# Fitting a nanobody to the helices of a GYD family protein

A single phenylalanine supplies the only aromatic ring at this site on the target, a GYD family protein. The helices around it are rich in alanine, with a few charged and polar residues mixed in. Nothing here is measured in a laboratory: every structure and every outcome is computed.

Target sequence: MPHYISLIRYTQQGAANIKESPKRLDAAKKAAKAAKGKVHSWFLTMGKYDAVIISEFPDDETAARFLLSTGAAGNVSTQTLKAFTEDEFRKIAGSL

Starting nanobody: QVQLVESGGGSVQAGGSLRLSCAASGQIDGNYAIGWFRQAPGKEREGVAALFVYWRVAYYADSVKGRFTVSLDNAKNTVYLQMNSLKPEDTALYYCAARNASSDDLLDPKNVQYWGQGTQVTVSA

Folding the sequences together gives this model.
Amino acid sequence: MPHYISLIRYTQQGAANIKESPKRLDAAKKAAKAAKGKVHSWFLTMGKYDAVIISEFPDDETAARFLLSTGAAGNVSTQTLKAFTEDEFRKIAGSL
Amino acid sequence: QVQLVESGGGSVQAGGSLRLSCAASGQIDGNYAIGWFRQAPGKEREGVAALFVYWRVAYYADSVKGRFTVSLDNAKNTVYLQMNSLKPEDTALYYCAARNASSDDLLDPKNVQYWGQGTQVTVSA
């Protein structure tokens, strides 16, 4: 199942309402599971980005729809990388 | 504060279709799921379907999978339950419900925060 790494910044609105962020994260995890995806890891970060999320979704369209819906609420902005696991990378490299 | 108003109930023959509507008043943030519950005479209220509002991801009870579809019209702030291939055992009072999306079981009535008044669905053999 495809993996994704999302780099998160809180918007002004998201920062002002930061106390609601844990509940929004919990809801997002449940919604991801209902979409047949999974949030593997979530980290609060210090620096240019405010959080990093590692996730899986069944396909790119599902991932894109989920991430766009998350950002449309106006609490976070996201930048997302399509990611390959180490095992997937080894297969790709081995086929060269 | 969320208020929920159901409509669209009625009588239909087995194999028929109905569409229920749940109009929500007030703003539902992404922390809520909107769902449908039903109660047949002499039975406990059971969960039918739920929708994670922001993500528009649906979750269904096994008994209705493939027959029922939940959807959202964001412009009208209205959640729909399309019920196809109806069976007599689908006869019940159907309730719209709103609850916190972070709870584990969206189809468990114990975690519902807001209930609608209910709309009757009757499916004759």

Numbering runs sequentially along each chain and follows no antibody convention. All mutations are in the nanobody, whose binding loops are CDR1, CDR2 and CDR3. Each mutant is made from and compared with the working design, the best so far. At first this is the starting nanobody, which has no reliable modelled position on the target.

## The loops facing target K23, R24 and A73

What does N100→D in CDR3 do?

Prediction: The mutant is predicted to bind better and becomes the working design. The nanobody now takes up a defined position, with D100 forming a salt bridge to target K23. Aspartate is nearly the same size as asparagine, so the negative charge is the likely source of the gain.

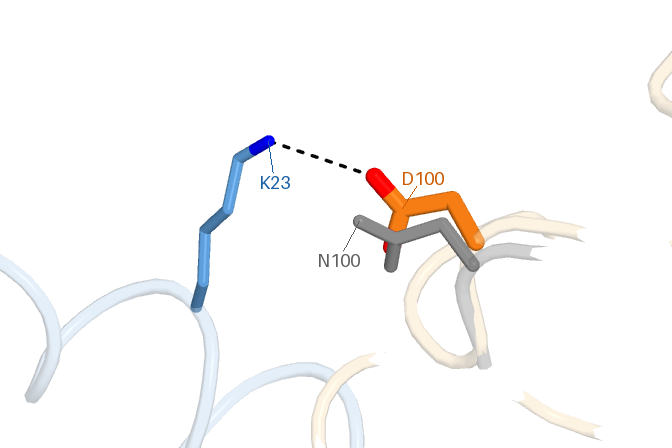
N100→D beside target K23, with the old side chain in gray, the new one in orange and the target in blue. These views use one predicted model apiece and draw its polar contacts as dashes; the text counts only contacts that most of the models share.

How does G30→K in CDR1 fare?

Prediction: It is predicted to diminish binding sharply, so glycine stays. Binder G30 only grazes target A27, yet with lysine the complex cannot be placed with confidence. The loop, as it sits in this design, may not accommodate a long, positive side chain.

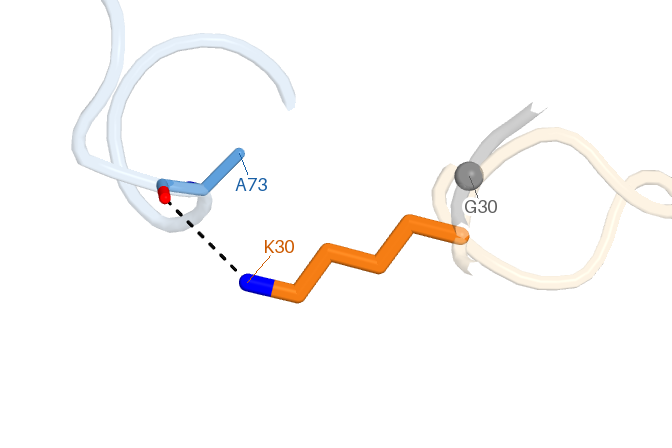
G30→K, shown with target A73.

What follows from pairing N31→D in CDR1 with Y54→M in CDR2?

Prediction: This mutant is predicted to bind far better, and both mutations are carried forward. Where N31 only brushes target R24, D31 forms a salt bridge with it. M54 rests against target A73, as the tyrosine does, while binder S102 loses its contact with target D26. The charge pair and the more flexible nonpolar side chain could both help, but this mutant cannot separate their effects.

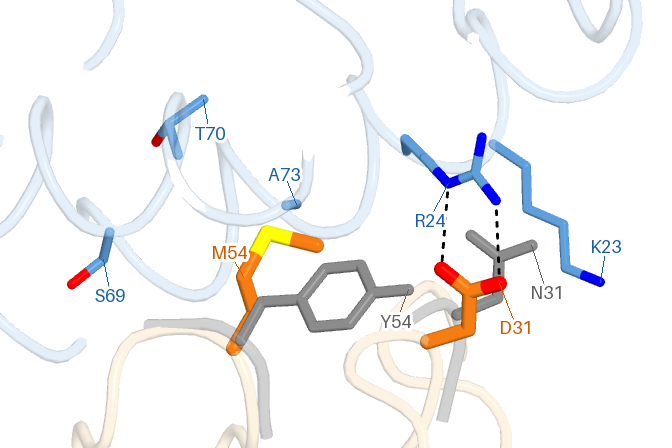
Y54→M and N31→D with target K23, R24, S69, T70 and A73.

## CDR3 and the target's lysines

What is the effect of S102→V in CDR3?

Prediction: Much worse binding is predicted, and serine is retained. S102 lies against target K23; valine keeps that contact and also reaches target A27. Touching more of the target need not mean fitting it better, and a branched, nonpolar side chain may sit poorly in these charged surroundings.

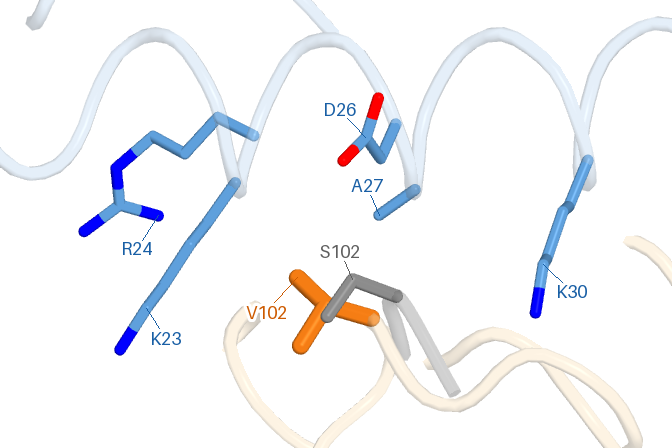
S102→V among target K23, R24, D26, A27 and K30.

What if S102→V comes together with D104→Q, also in CDR3?

Prediction: The pair is predicted to diminish binding greatly and is set aside. In the working design, S102 meets target K23 and D104 forms a salt bridge with target K30, whereas the mutant has no dependable placement. Glutamine removes the charge that bridge needs, but valine alone is already very costly, so glutamine's share is unknown.

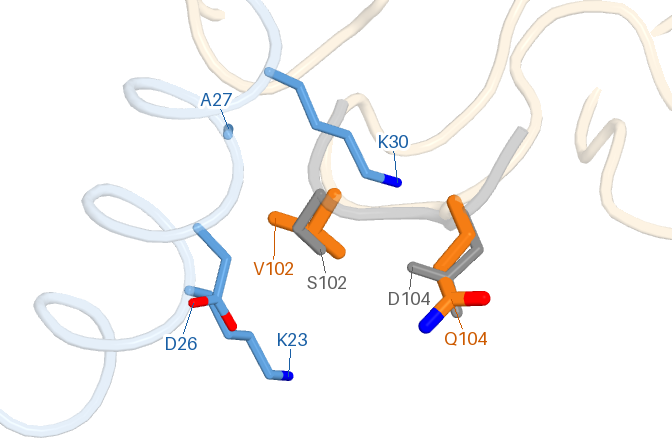
S102→V and D104→Q with target K23, D26, A27 and K30.

Does S103→A in CDR3 change anything?

Prediction: Predicted binding is about the same, and the working design keeps serine. Either residue makes only glancing contact with target K30, which suggests that the hydroxyl contributes little. Binder D100 also stops resting on target K23, at no evident cost.

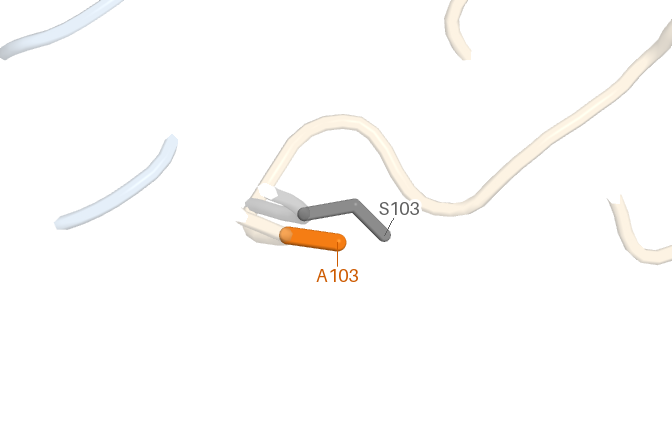
S103→A, with no target residue near enough to draw.

How does the combination of S102→W and D104→Q perform?

Prediction: It is predicted to bind far worse, and neither mutation is kept. No convincing complex emerges to replace the one in which S102 touches target K23 and D104 pairs with target K30. Tryptophan may be too bulky for a position where even valine does poorly, though the lost charge could also contribute.

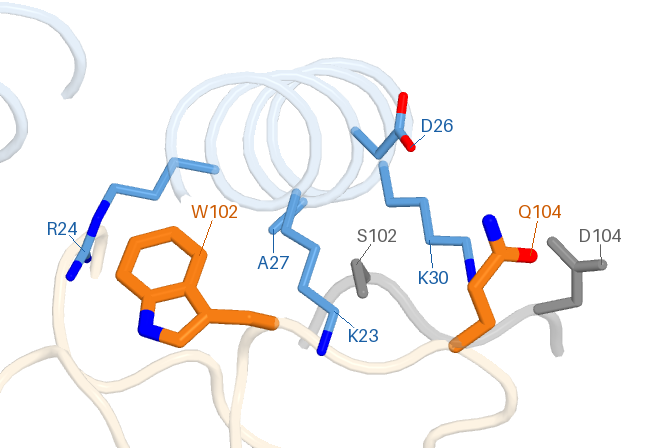
S102→W and D104→Q with target K23, R24, D26, A27 and K30.

## CDR1 and its surroundings

What does G30→K do now that the working design carries D31 and M54?

Prediction: This time it is predicted to boost binding, and it joins the working design. Glycine has no lasting target contact here, while the new binder K30 lies against target A73, probably through the hydrocarbon part of its side chain. The contact between binder D100 and target K23 drops away.

Only N31→D and Y54→M distinguish this mutant from the earlier lysine mutant, so one or both must alter what position 30 accepts, perhaps by shifting the loop or offsetting the positive charge. A mutation's effect depends on the sequence around it.

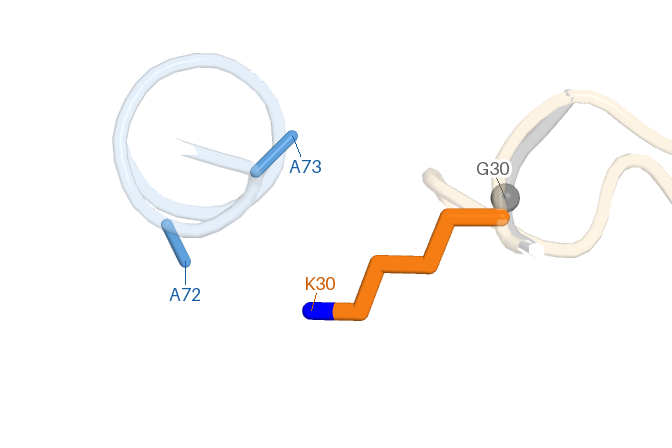
G30→K beside target A72 and A73.

What comes of I34→M in CDR1?

Prediction: Binding is expected to be essentially unchanged, so isoleucine remains. Neither side chain engages the target consistently. Binder D100 regains its contact with target K23 without apparent benefit, another sign that this contact matters little at this stage.

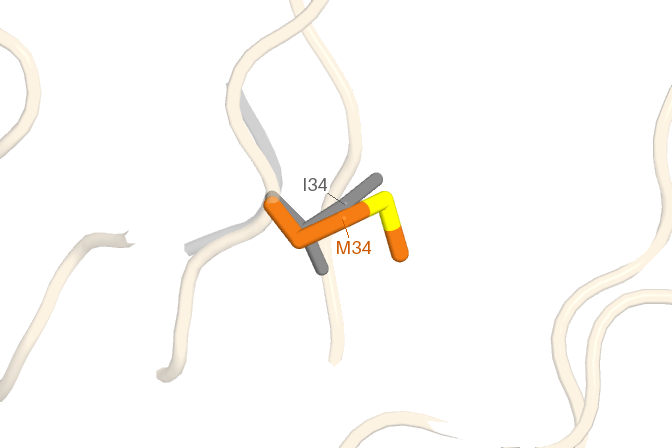
I34→M, with no target residue close enough to show.

How does the interface respond to D31→T in CDR1?

Prediction: The mutant is predicted to bind worse, and aspartate stays. The salt bridge to target R24 disappears, and neutral threonine finds no stable contact in its place. Because position 31 changes alone, this supports a contribution from the charge pair itself.

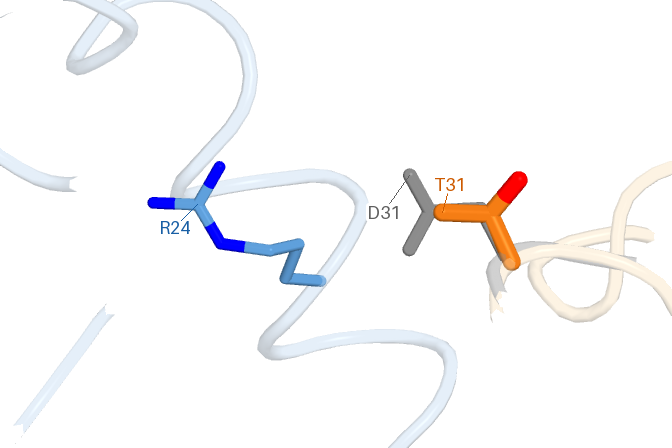
D31→T beside target R24.

## CDR3 near target K30

What happens with D104→E in CDR3?

Prediction: Predicted binding holds level, and the mutation is not adopted. In the current working design, D104 only skims target K30, its former salt-bridge partner, and glutamate does likewise. The position seems to tolerate an extra methylene when the charge is preserved.

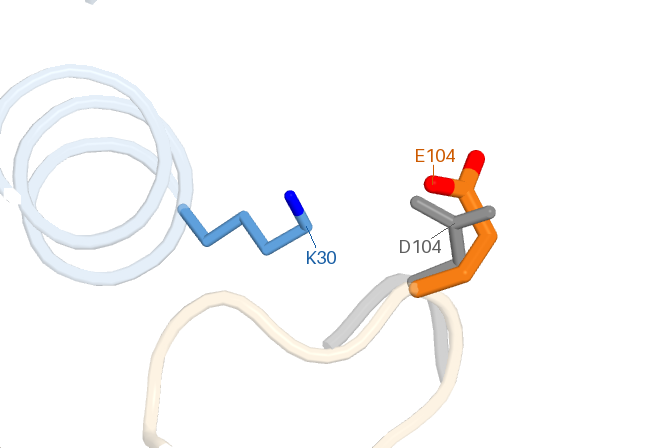
D104→E beside target K30.

And with D104→R?

Prediction: A large loss of binding is predicted, leaving D104 in place. Aspartate's contact with target K30 is marginal, yet with arginine the nanobody has no trustworthy position at all. Since glutamate is tolerated, repulsion from the target's nearby lysines is a plausible cause, though arginine's size may matter too. Charges can act without close contact.

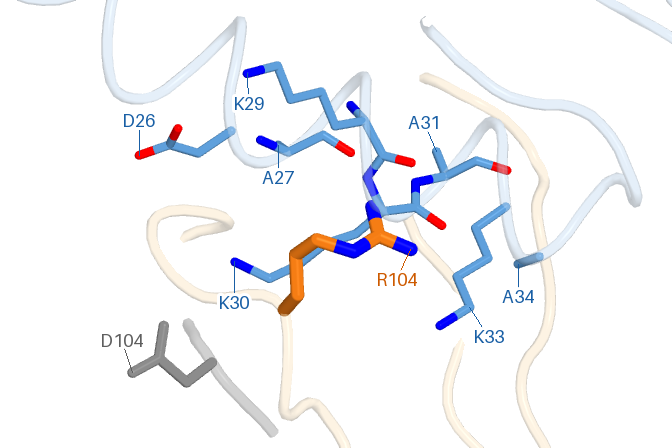
D104→R laid onto the working design's pose, with target D26, A27, K29, K30, A31, K33 and A34.

## CDR2 and the alanine-rich surface

What does W55→Y in CDR2 do?

Prediction: The mutant is predicted to bind much worse, so tryptophan is kept. W55 nestles against target A27, A28, A31, F66 and S69 and hydrogen-bonds to target T70. Tyrosine loses the A27 contact and the hydrogen bond, and a new contact between binder V57 and target F66 does not compensate. The small alanines probably leave room for tryptophan's broad double ring, whose shape and NH group tyrosine cannot reproduce.

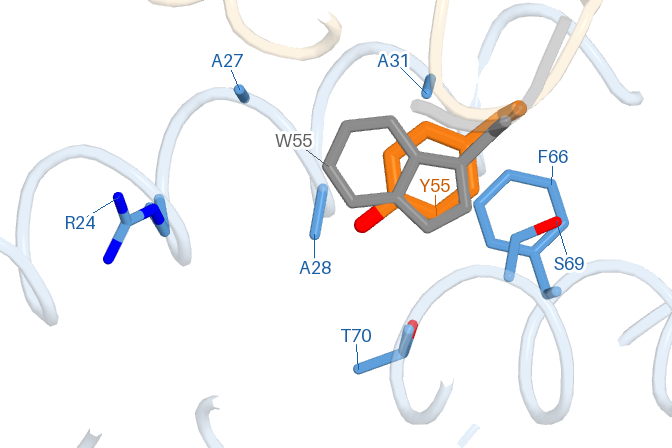
W55→Y among target R24, A27, A28, A31, F66, S69 and T70.

Next door in CDR2, how does M54→I fare?

Prediction: It is predicted to diminish binding, and methionine stays. Both side chains rest on target A73, so the contacts do not explain the difference. Unbranched methionine may simply adapt to the surface more easily.

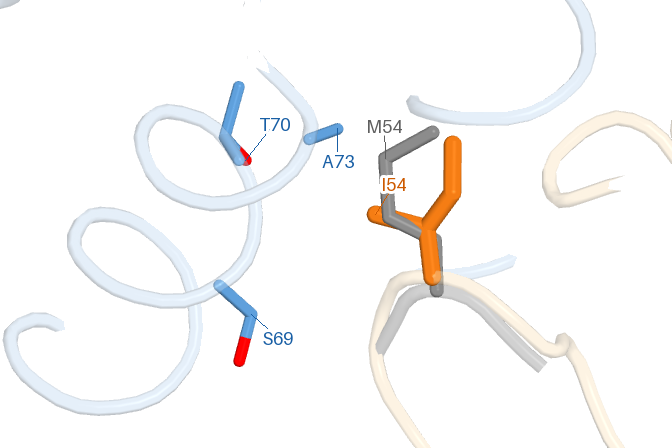
M54→I with target S69, T70 and A73.

What results from K30→M in CDR1 together with F52→Q in CDR2?

Prediction: Far worse binding is predicted, and the working design is unchanged. Methionine preserves the binder lysine's contact with target A73. F52 spreads across target K30, A31 and A34, whereas glutamine keeps only A31 of these and adds a hydrogen bond to the backbone of target A27.

The neighbors rearrange as well. Binder V57 trades target A35 for A31, binder Y59 leans on target K30 and hydrogen-bonds to its backbone, and binder S102 loses its backbone hydrogen bond to that lysine. Losing the aromatic ring looks the likelier cause, but neither mutation is tested alone.

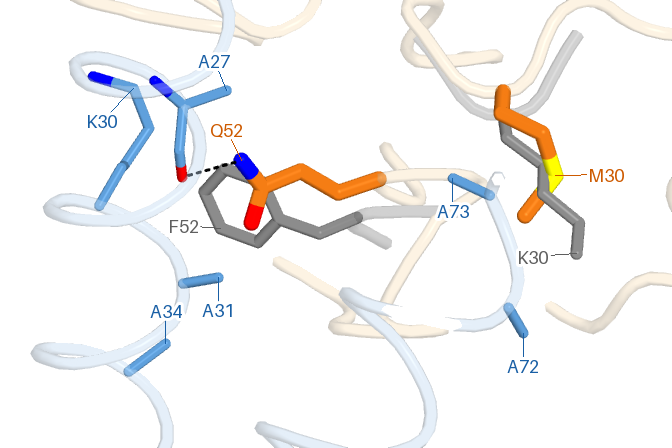
F52→Q and K30→M with target A27, K30, A31, A34, A72 and A73.

What about F52→W with M54→D, both in CDR2?

Prediction: Together they are predicted to diminish binding severely, and both are discarded. The working design sets F52 on target K30, A31 and A34 and M54 on target A73, but the mutant cannot be positioned reliably. Tryptophan could crowd the helix, aspartate could put a charge against a nonpolar patch, or both.

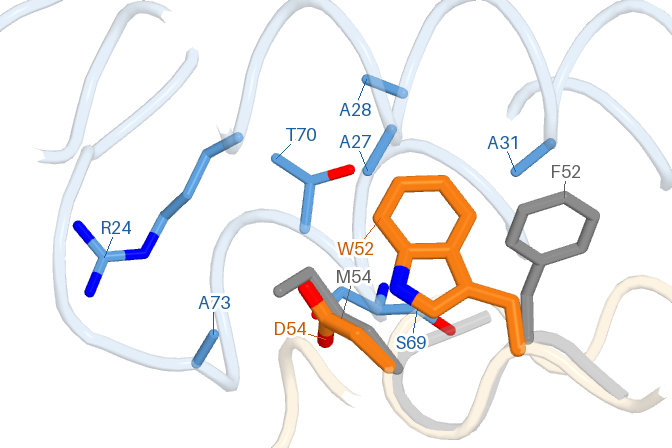
F52→W and M54→D laid onto the working design's pose, with target R24, A27, A28, A31, S69, T70 and A73.

## The CDR3 backbone

How does S103→I in CDR3 affect the design?

Prediction: This mutant is predicted to bind worse and is not taken forward. S103 now makes a backbone hydrogen bond to target K30, which dwindles to a faint touch with isoleucine. Alanine's neutral result in an earlier design suggests that the trouble is bulk or branching, which may displace the backbone.

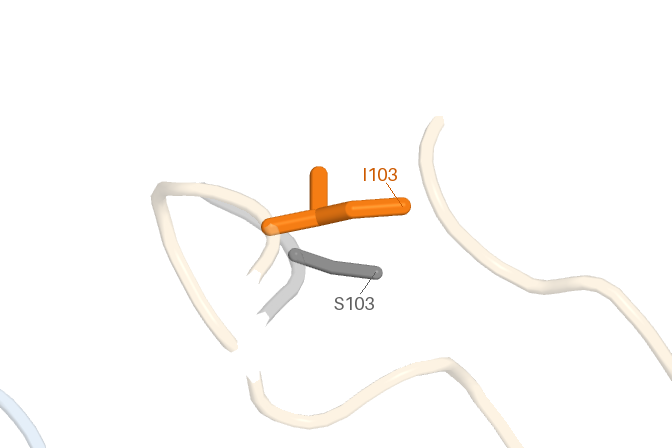
S103→I, with no target residue within drawing distance.

What is the effect of S102→P in the same loop?

Prediction: Proline is predicted to make binding far worse, so serine remains. S102 sits against target K23 and makes a backbone hydrogen bond to target K30, while the mutant yields no credible arrangement on the target. Proline restricts backbone angles and lacks an amide hydrogen, so it may prevent the loop shape these contacts require.

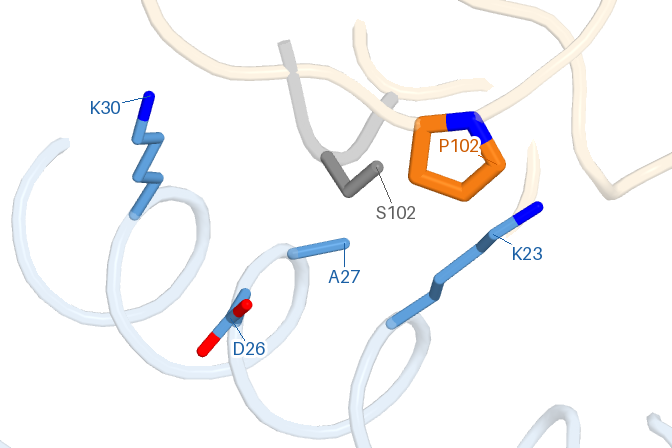
S102→P with target K23, D26, A27 and K30.

## The whole interface

The best design overall carries G30→K, N31→D, Y54→M and N100→D. It is predicted to bind far better than the starting nanobody, with moderate confidence in the modelled interface.

Final sequence: QVQLVESGGGSVQAGGSLRLSCAASGQIDKDYAIGWFRQAPGKEREGVAALFVMWRVAYYADSVKGRFTVSLDNAKNTVYLQMNSLKPEDTALYYCAARDASSDDLLDPKNVQYWGQGTQVTVSA

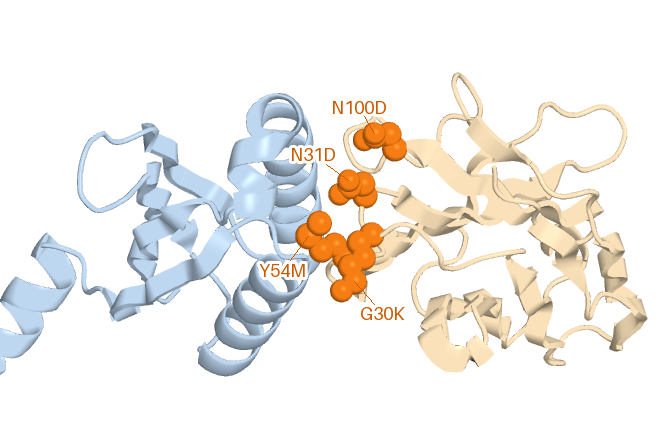
The final complex, with the target in pale blue, the nanobody in pale orange and the side chains that differ from the start as orange spheres.

The predictions favor a nonpolar CDR2 over the target's alanine-rich helices. Binder W55 is central, reaching target F66 and hydrogen-bonding to T70. Beside it, binder F52 covers target K30, A31 and A34, and binder V57 meets target A34 and A35. At target A73, long, flexible side chains are favored: methionine at binder position 54 and, with D31 and M54 present, lysine at position 30.

Near the target's basic residues, the predictions favor acids and small side chains. Binder D31 pairs with target R24, and binder position 104 accepts either acid. Binder D100 helps at the outset, although its salt bridge is absent from the final interface. Binder S102 touches target K23, and both S102 and S103 make backbone hydrogen bonds to target K30.

In the binder, the predictions weigh against tyrosine at 55, isoleucine at 54, loss of the acid at 31, arginine at 104, branched side chains at 102 or 103, and proline at 102. Replacing F52 also looks unfavorable, though that evidence comes only from paired mutations.